# Nanobody substitutions against a Porphyromonas BIG2 domain-containing protein

The nanobody covered a surface of β-strands and adjoining loops, rich in threonine, alanine, serine and lysine, on a BIG2 domain-containing protein from Porphyromonas. All structures and binding effects described here were computed, and none was tested experimentally.

Target sequence, possibly one domain of the protein: MKSLLKVGALATITLLTAVGATGCKDKNKPVNPDKITVTLDATAKTIEVGKSETLKATIKGKNVKGVTILWQSSDPKVATVDKSGTVKGIKAGTAKVTATASRGKASASCAITVKEAKK

Starting nanobody: EVQLVESGGGLVQAGGSLRLSCAASGFTFGTLLMTWYRQAPGKEREWVAAILDGRSIDYADSVKGRFTISRDNSKNTVYLQMNSLKPEDTAVYYCNVLDLSAASPFDRYWGQGTQVTVSS

The predicted pose of the binder on its target:
Amino acid sequence: MKSLLKVGALATITLLTAVGATGCKDKNKPVNPDKITVTLDATAKTIEVGKSETLKATIKGKNVKGVTILWQSSDPKVATVDKSGTVKGIKAGTAKVTATASRGKASASCAITVKEAKK
Amino acid sequence: EVQLVESGGGLVQAGGSLRLSCAASGFTFGTLLMTWYRQAPGKEREWVAAILDGRSIDYADSVKGRFTISRDNSKNTVYLQMNSLKPEDTAVYYCNVLDLSAASPFDRYWGQGTQVTVSS
Repeated sequence: MKSLLKVGALATITLLTAVGATGCKDKNKPVNPDKITVTLDATAKTIEVGKSETLKATIKGKNVKGVTILWQSSDPKVATVDKSGTVKGIKAGTAKVTATASRGKASASCAITVKEAKK
Repeated sequence: EVQLVESGGGLVQAGGSLRLSCAASGFTFGTLLMTWYRQAPGKEREWVAAILDGRSIDYADSVKGRFTISRDNSKNTVYLQMNSLKPEDTAVYYCNVLDLSAASPFDRYWGQGTQVTVSS
């Protein structure tokens, strides 16, 4: 959470300011020169309300030391995700959980369907 | 200009059937998680069914066995075949799309909804 906030805020601001700072003549510079990629061990998961499943992200590329994963849920009222990639089902519905590398703008997403718990 | 257009709602007798459609346009080619929700008067919006790429399909327990979600990838259209309808199924039905190919975790789109009314 706190590292996501710091990295997310910095990365978002850096991304926006880098685009907005085109007057600094950053033309022709590759966005992802180290060819960083992110993959997840699943593209879809169905989780019961109150249950958790952990997604594992793999980072590949050059110079990846220090690259971290920022986890976000498209709808935390349906499914939350913590700093470790553990997804918890909150309410029946669908959400997208996205793992984003802290450098290189690479990301991967998993579809999360949350169903009511069995009685 | 992303658009979701629901159609196929109407008035039907209990025990009857309706087929809802949701046509998605304005999306670049990608992986879409397409979902039906419904909202009855005075109630919270509730999830009904979801489909991802035609193979990952899930239903709410209240509709399983009666409703079938399907997708026509050539038209980016999702369908909800609703059989054995009950008065409790009366609601506005909304189509929802999440684009898994988009980098932003917040690319979720909603349709305007289509009314389904089931009379006893």

Numbering is sequential along each chain. Each round made substitutions in the working design, meaning the best nanobody so far.

## Round 1: Leu98→Trp

Leu98→Trp was flagged as probably binding far more loosely than the starting design. In CDR3, the leucine had rested against target Ala95 and Lys96, whereas the variant could not be placed reliably. The indole may have been too bulky for that space.

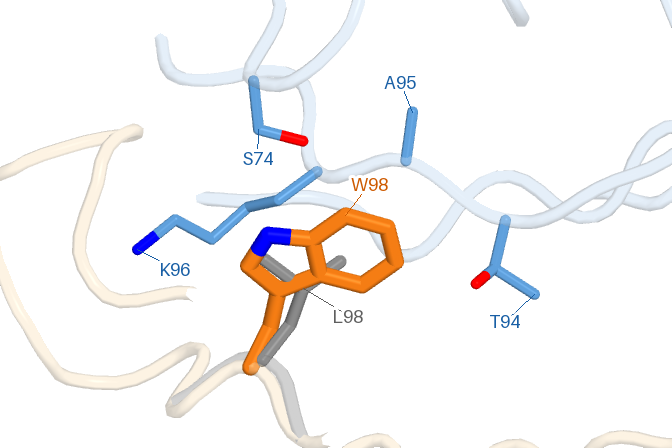
Leu98→Trp near target Ser74, Thr94, Ala95 and Lys96, with the old side chain gray, the new one orange and target residues blue. These views use one predicted model apiece and draw its polar contacts as dashes; only those that persist from model to model count as bonds in the text.

## Round 2: Ala50→Thr/Leu100→Tyr/Pro105→Thr

Once Ala50→Thr/Leu100→Tyr/Pro105→Thr was introduced, the predicted interaction weakened sharply. CDR2 Ala50 had grazed target Thr94 and Thr113. In CDR3, Leu100 had covered target Lys96, Ser109 and Ala111, and Pro105 had met target Gln72. No dependable binding mode emerged, and the loss could not be assigned to one substitution.

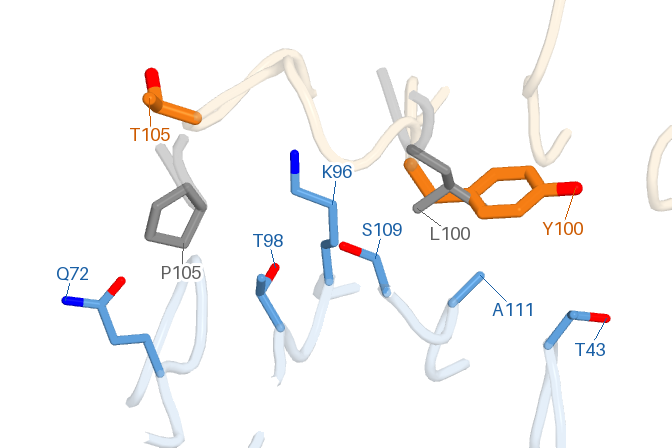
Leu100→Tyr/Pro105→Thr near target Gln72, Lys96, Thr98, Ser109 and Ala111.

## Round 3: Asp99→Glu

The Asp99→Glu variant's predicted affinity sank far below that of the working design. This CDR3 residue kept its backbone hydrogen bond to target Lys96, but binder Leu33 lost its packing against target Ala111. The extra methylene may have disturbed the loop, although the contacts did not explain so large a drop.

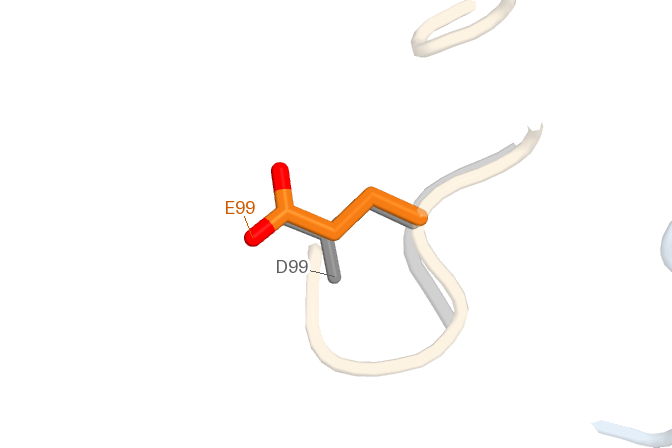
Asp99→Glu, with no target residue near enough to draw.

## Round 4: Leu33→Gln/Tyr59→Glu/Leu98→Ser

Leu33→Gln/Tyr59→Glu/Leu98→Ser was predicted to bind much more loosely. CDR1 Leu33 had lain against target Thr94 and Ala111, while CDR2 Tyr59 had only brushed target Lys115. The variant's placement was uncertain. Making both leucines polar plausibly removed useful hydrophobic packing.

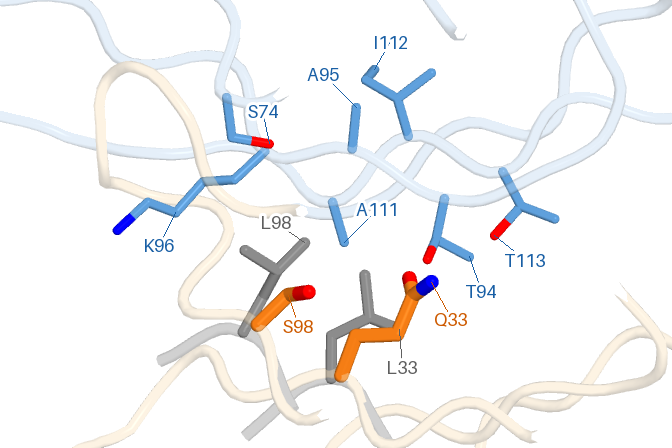
Leu33→Gln/Leu98→Ser near target Thr94, Ala95, Lys96 and Ala111.

## Round 5: Leu100→Thr

With Leu100→Thr in place, the modeled interaction weakened greatly, and no convincing complex formed. The shorter, more polar threonine probably could not reproduce leucine's coverage of target Lys96, Ser109 and Ala111.

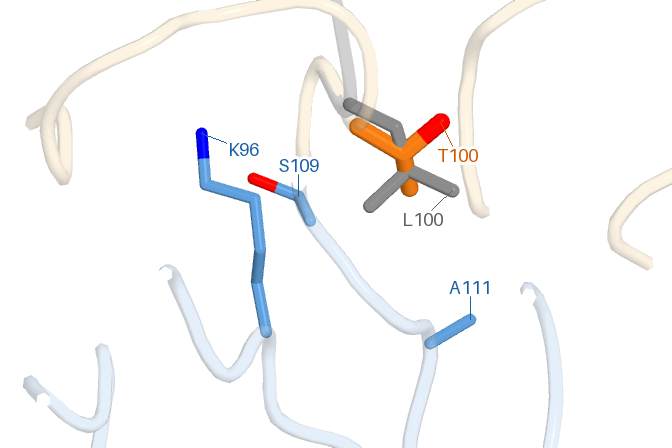
Leu100→Thr near target Lys96, Ser109 and Ala111.

## Round 6: Leu100→Trp

The Leu100→Trp variant's computed affinity fell far below the working design's, with no reliable orientation on the target. Since both smaller and larger replacements had fared badly, the patch around target Ala111 appeared to favor leucine's size and shape.

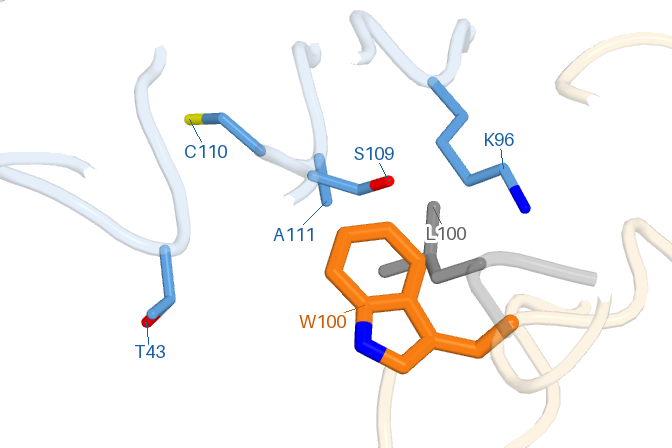
Leu100→Trp near target Thr43, Lys96, Ser109, Cys110 and Ala111.

## Round 7: Asn96→Asp

Asn96→Asp was predicted to bind more tightly and became the working design. Both side chains at this CDR3 position only skimmed target Thr94, so the benefit was probably indirect. Binder Arg108 gained a salt bridge to target Asp75 and a further hydrogen bond to target Thr94. Binder Asp58 gained a salt bridge to target Lys115 while losing its packing against target Thr46.

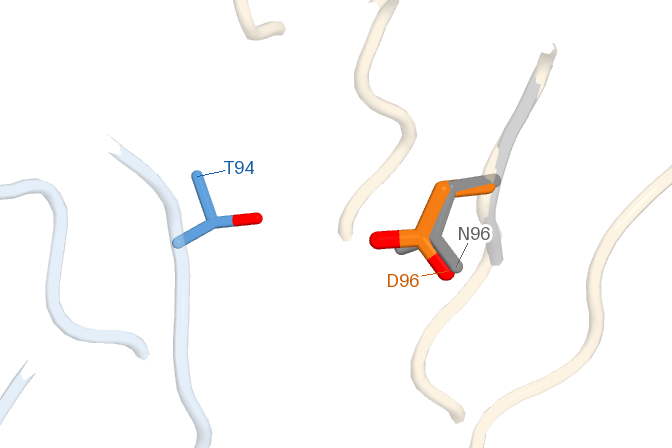
Asn96→Asp near target Thr94.

## Round 8: Leu33→Val/Leu100→Arg/Arg108→Asn

Once Leu33→Val/Leu100→Arg/Arg108→Asn was introduced, predicted binding weakened severely, leaving no trustworthy complex. The set shortened a hydrophobic CDR1 contact, put a positive charge near target Lys96, and removed the arginine that had bonded to target Asp75 and Thr94. These effects could not be separated.

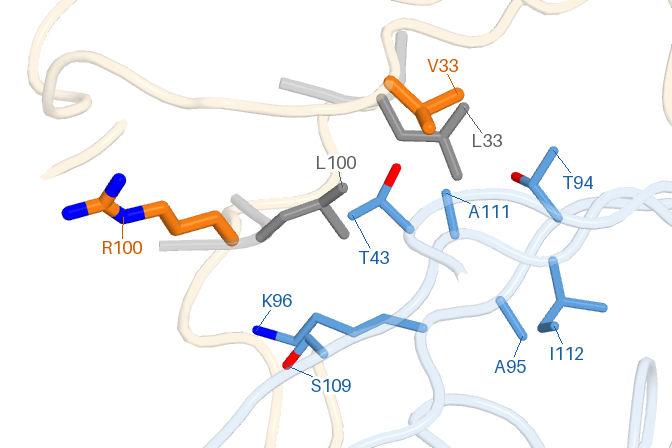
Leu33→Val/Leu100→Arg near target Thr94, Lys96, Ser109 and Ala111.

## Round 9: Leu33→Phe/Asp58→Asn/Ala102→Ser

The Leu33→Phe/Asp58→Asn/Ala102→Ser variant's predicted affinity rose above the working design's, and all three substitutions were carried forward. Binder Phe33 kept leucine's contacts and also reached target Ile112, as a broad ring lying across a strand might. CDR2 Asn58 retained the hydrogen bond to target Thr46 and packing against Thr113, but gave up target Lys115. CDR3 Ser102 made a backbone hydrogen bond to target Lys96, which the alanine had by then touched only lightly. No substitution could be credited alone.

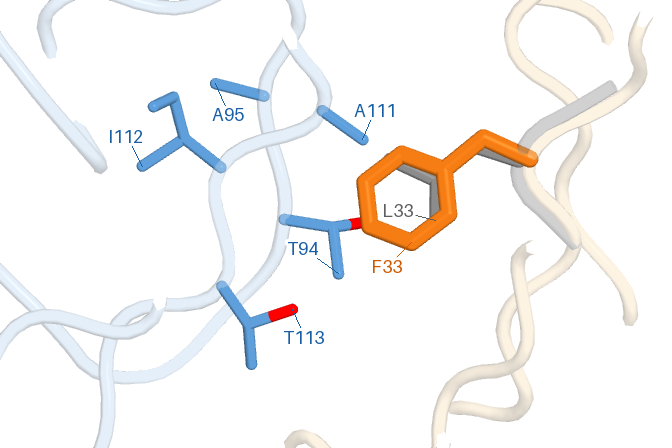
Leu33→Phe near target Thr94, Ala95, Ala111, Ile112 and Thr113.

## Round 10: Gly54→Ser/Ser104→Asp/Phe106→Gly

Gly54→Ser/Ser104→Asp/Phe106→Gly was nearly indistinguishable from the working design in predicted binding and was not kept. CDR2 position 54 had no lasting target contact either way. In CDR3, Asp104 preserved the backbone hydrogen bond to target Lys96, and removing the Phe106 ring cost only glancing contacts with target Gln72, Ser73 and Ser74.

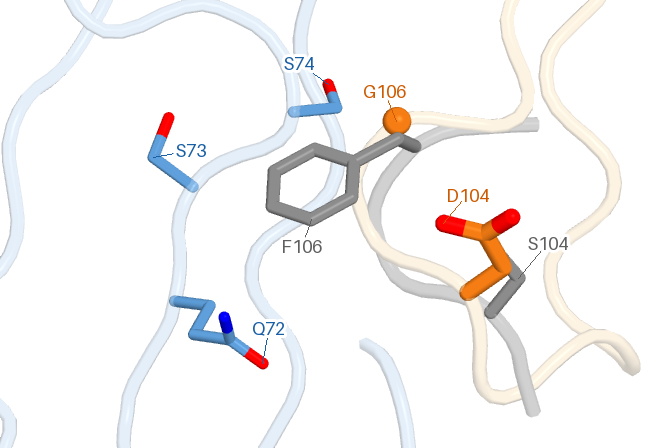
Ser104→Asp/Phe106→Gly near target Gln72, Ser73 and Ser74.

## Round 11: Arg55→Ser/Asp96→Asn/Phe106→Gly

After Arg55→Ser/Asp96→Asn/Phe106→Gly, the modeled interaction persisted at about the same strength, and the working design stayed. CDR2 position 55 did not engage the target steadily, and binder positions 96 and 106 had been marginal contacts. Framework Tyr37 lost its packing against target Gly93. The contacts did not explain why undoing round 7 carried no evident cost in this combination.

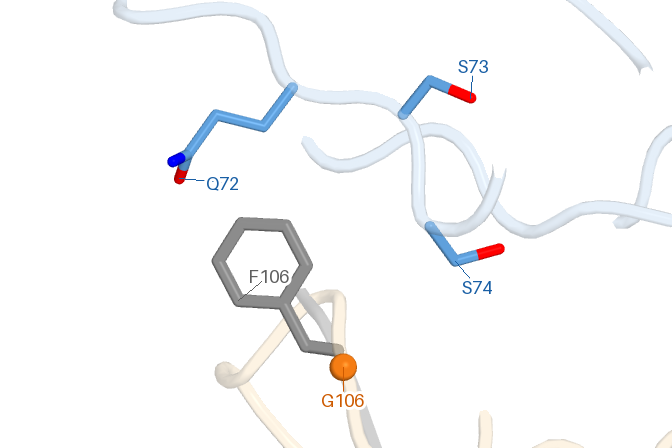
Phe106→Gly near target Gln72, Ser73 and Ser74.

## Round 12: Ser56→Val/Ser102→Glu/Ala103→Ile

The Ser56→Val/Ser102→Glu/Ala103→Ile variant's expected affinity dropped below the working design's. In CDR3, Glu102 kept the backbone bond to target Lys96, and Ile103 merely brushed target Thr98, Lys105 and Ser107. In CDR2, position 56 lost a faint contact with target Ala44, and Asn58 let go of target Thr46 and Thr113, which may account for the decline.

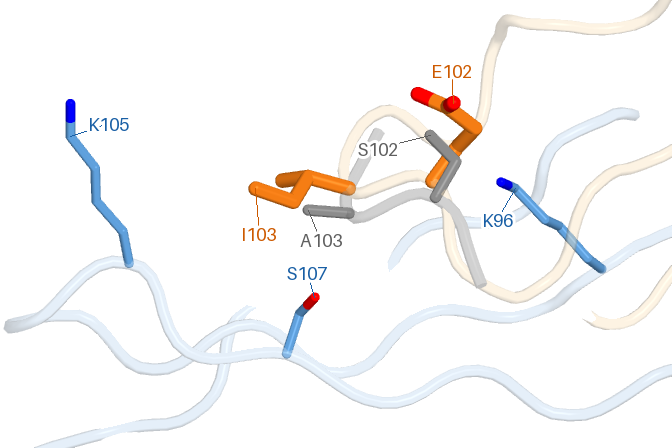
Ser102→Glu/Ala103→Ile near target Lys96, Lys105 and Ser107.

## Round 13: Phe29→Leu

Phe29→Leu was predicted to bind about as tightly as the working design and was not adopted. Neither side chain at this CDR1 position made sustained contact with the target.

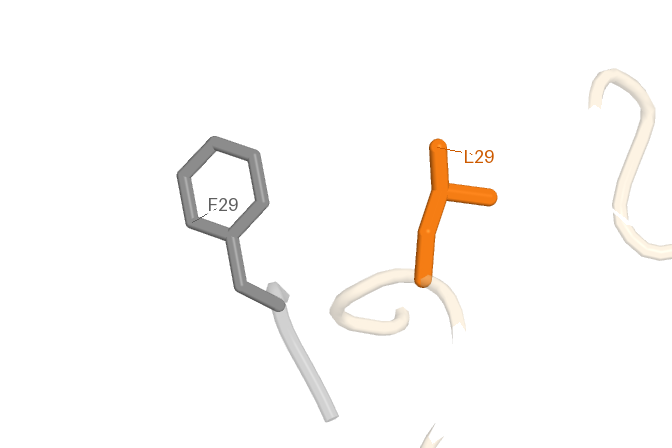
Phe29→Leu, with no target residue within drawing range.

## Round 14: Asp96→Asn/Ser104→Asp/Arg108→Asn

Once Asp96→Asn/Ser104→Asp/Arg108→Asn was introduced, the predicted interaction strengthened, giving a new working design. Binder Asn96 still skimmed target Thr94, and Asp104 kept the backbone bond to target Lys96. Binder position 108 lost its bonds to target Asp75 and Thr94, and Leu98 no longer rested on target Lys96. In exchange, binder Pro105 and Phe106 gained packing against target Thr98 and Gln72, respectively.

CDR3 may have settled into a better fit. The first two substitutions had each appeared in a neutral combination, which hinted at a role for Arg108→Asn without isolating it.

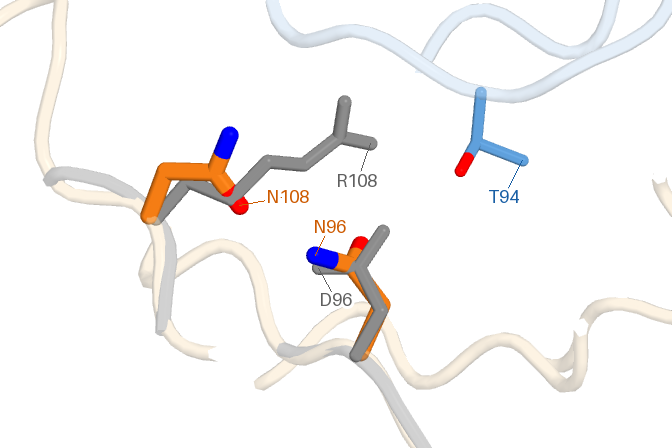
Asp96→Asn/Arg108→Asn near target Thr94.

## Round 15: Ala50→Val/Asn58→Ser/Asp104→Glu

The Ala50→Val/Asn58→Ser/Asp104→Glu variant's computed affinity sank far below the working design's. The nanobody shifted, with Val50 pressing on target Thr94, Tyr59 gaining a backbone hydrogen bond to target Lys115, and Glu104 retaining its bond to target Lys96. However, binder Ser58 lacked the hydrogen bond to target Thr46, perhaps being too short. Binder Leu100 and Pro105 also lost packing against target Ser109 and Thr98, respectively.

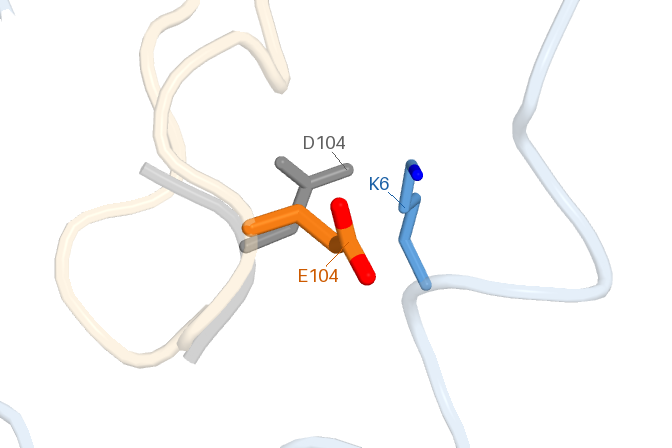
Asp104→Glu near target Lys6.

## Round 16: Leu98→Ile

Leu98→Ile came out roughly level in predicted binding and was not retained. Isoleucine kept the contact with target Ala95 and added Lys96, while binder Leu100 lost its packing against target Ser109. The position appeared to tolerate another aliphatic side chain of the same size.

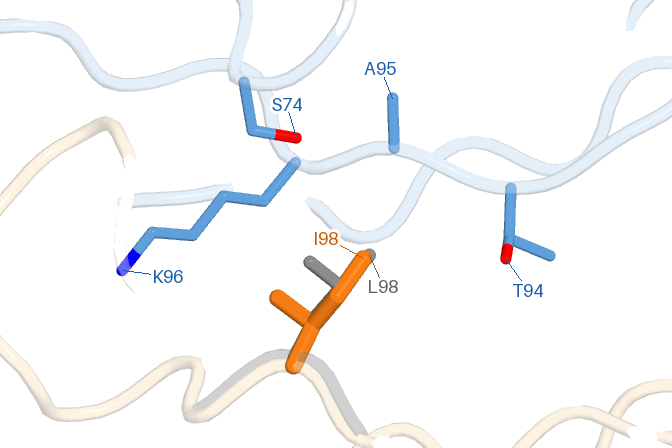
Leu98→Ile near target Ser74, Thr94, Ala95 and Lys96.

## Round 17: Asn58→Arg/Leu98→Tyr/Pro105→Leu

With Asn58→Arg/Leu98→Tyr/Pro105→Leu, the predicted interaction weakened drastically, and the nanobody had no well-defined placement. Arginine may have been repelled by target Lys115, tyrosine may have crowded target Ala95, and losing proline may have loosened the loop over target Gln72 and Thr98. None was tested alone.

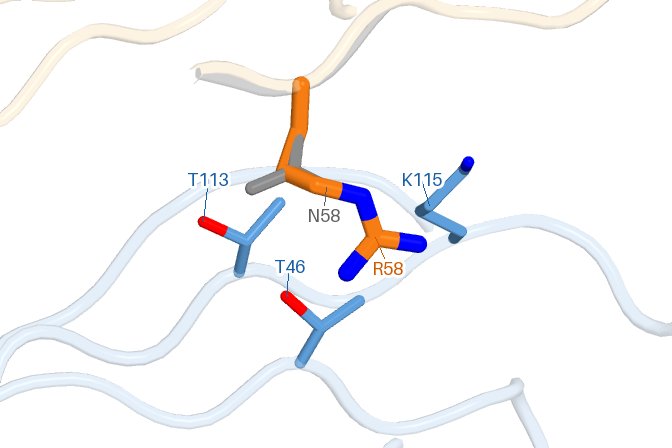
Asn58→Arg near target Thr46, Thr113 and Lys115.

## Final design: Leu33→Phe/Asp58→Asn/Ala102→Ser/Ser104→Asp/Arg108→Asn

The round 14 design was the best overall. It had a confidently modeled interface and was predicted to bind far better than the start.

Final nanobody: EVQLVESGGGLVQAGGSLRLSCAASGFTFGTLFMTWYRQAPGKEREWVAAILDGRSINYADSVKGRFTISRDNSKNTVYLQMNSLKPEDTAVYYCNVLDLSSADPFDNYWGQGTQVTVSS

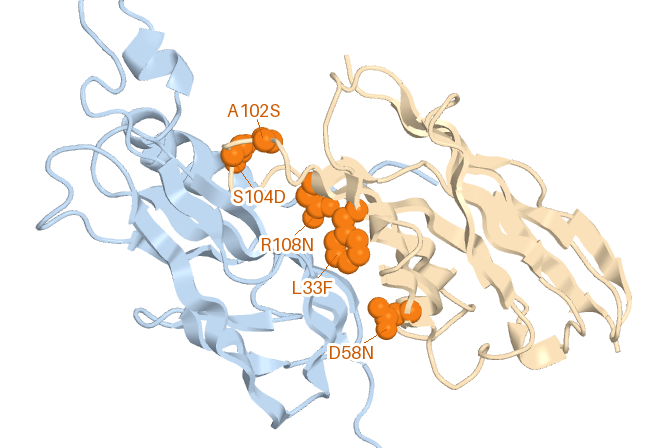
The whole final complex, with the target pale blue, the binder pale orange and side chains that differ from the start as orange spheres.

## What the predictions favored

The predictions favored hydrophobic packing over target Thr94 to Lys96 and Ser109 to Ile112. On the binder, that meant leucine or isoleucine at 98, leucine at 100 and, as part of a combination, phenylalanine at 33. Binder Asp99, Ser102 and Asp104 held target Lys96 through backbone hydrogen bonds, suggesting that CDR3 shape mattered, while Pro105 and Phe106 covered target Gln72.

Binder position 58 appeared to need an asparagine-sized polar side chain to bond with target Thr46. Binder Thr35, Tyr37 and Trp47 engaged the target's Ala92 to Thr94 stretch, and Glu44 paired with target Lys91, although these were never varied.

The predictions disfavored tryptophan at binder positions 98 or 100, threonine at 100 and glutamate at 99. Combinations that made the interface leucines polar, replaced Pro105 or placed arginine near the target's lysines also fared poorly.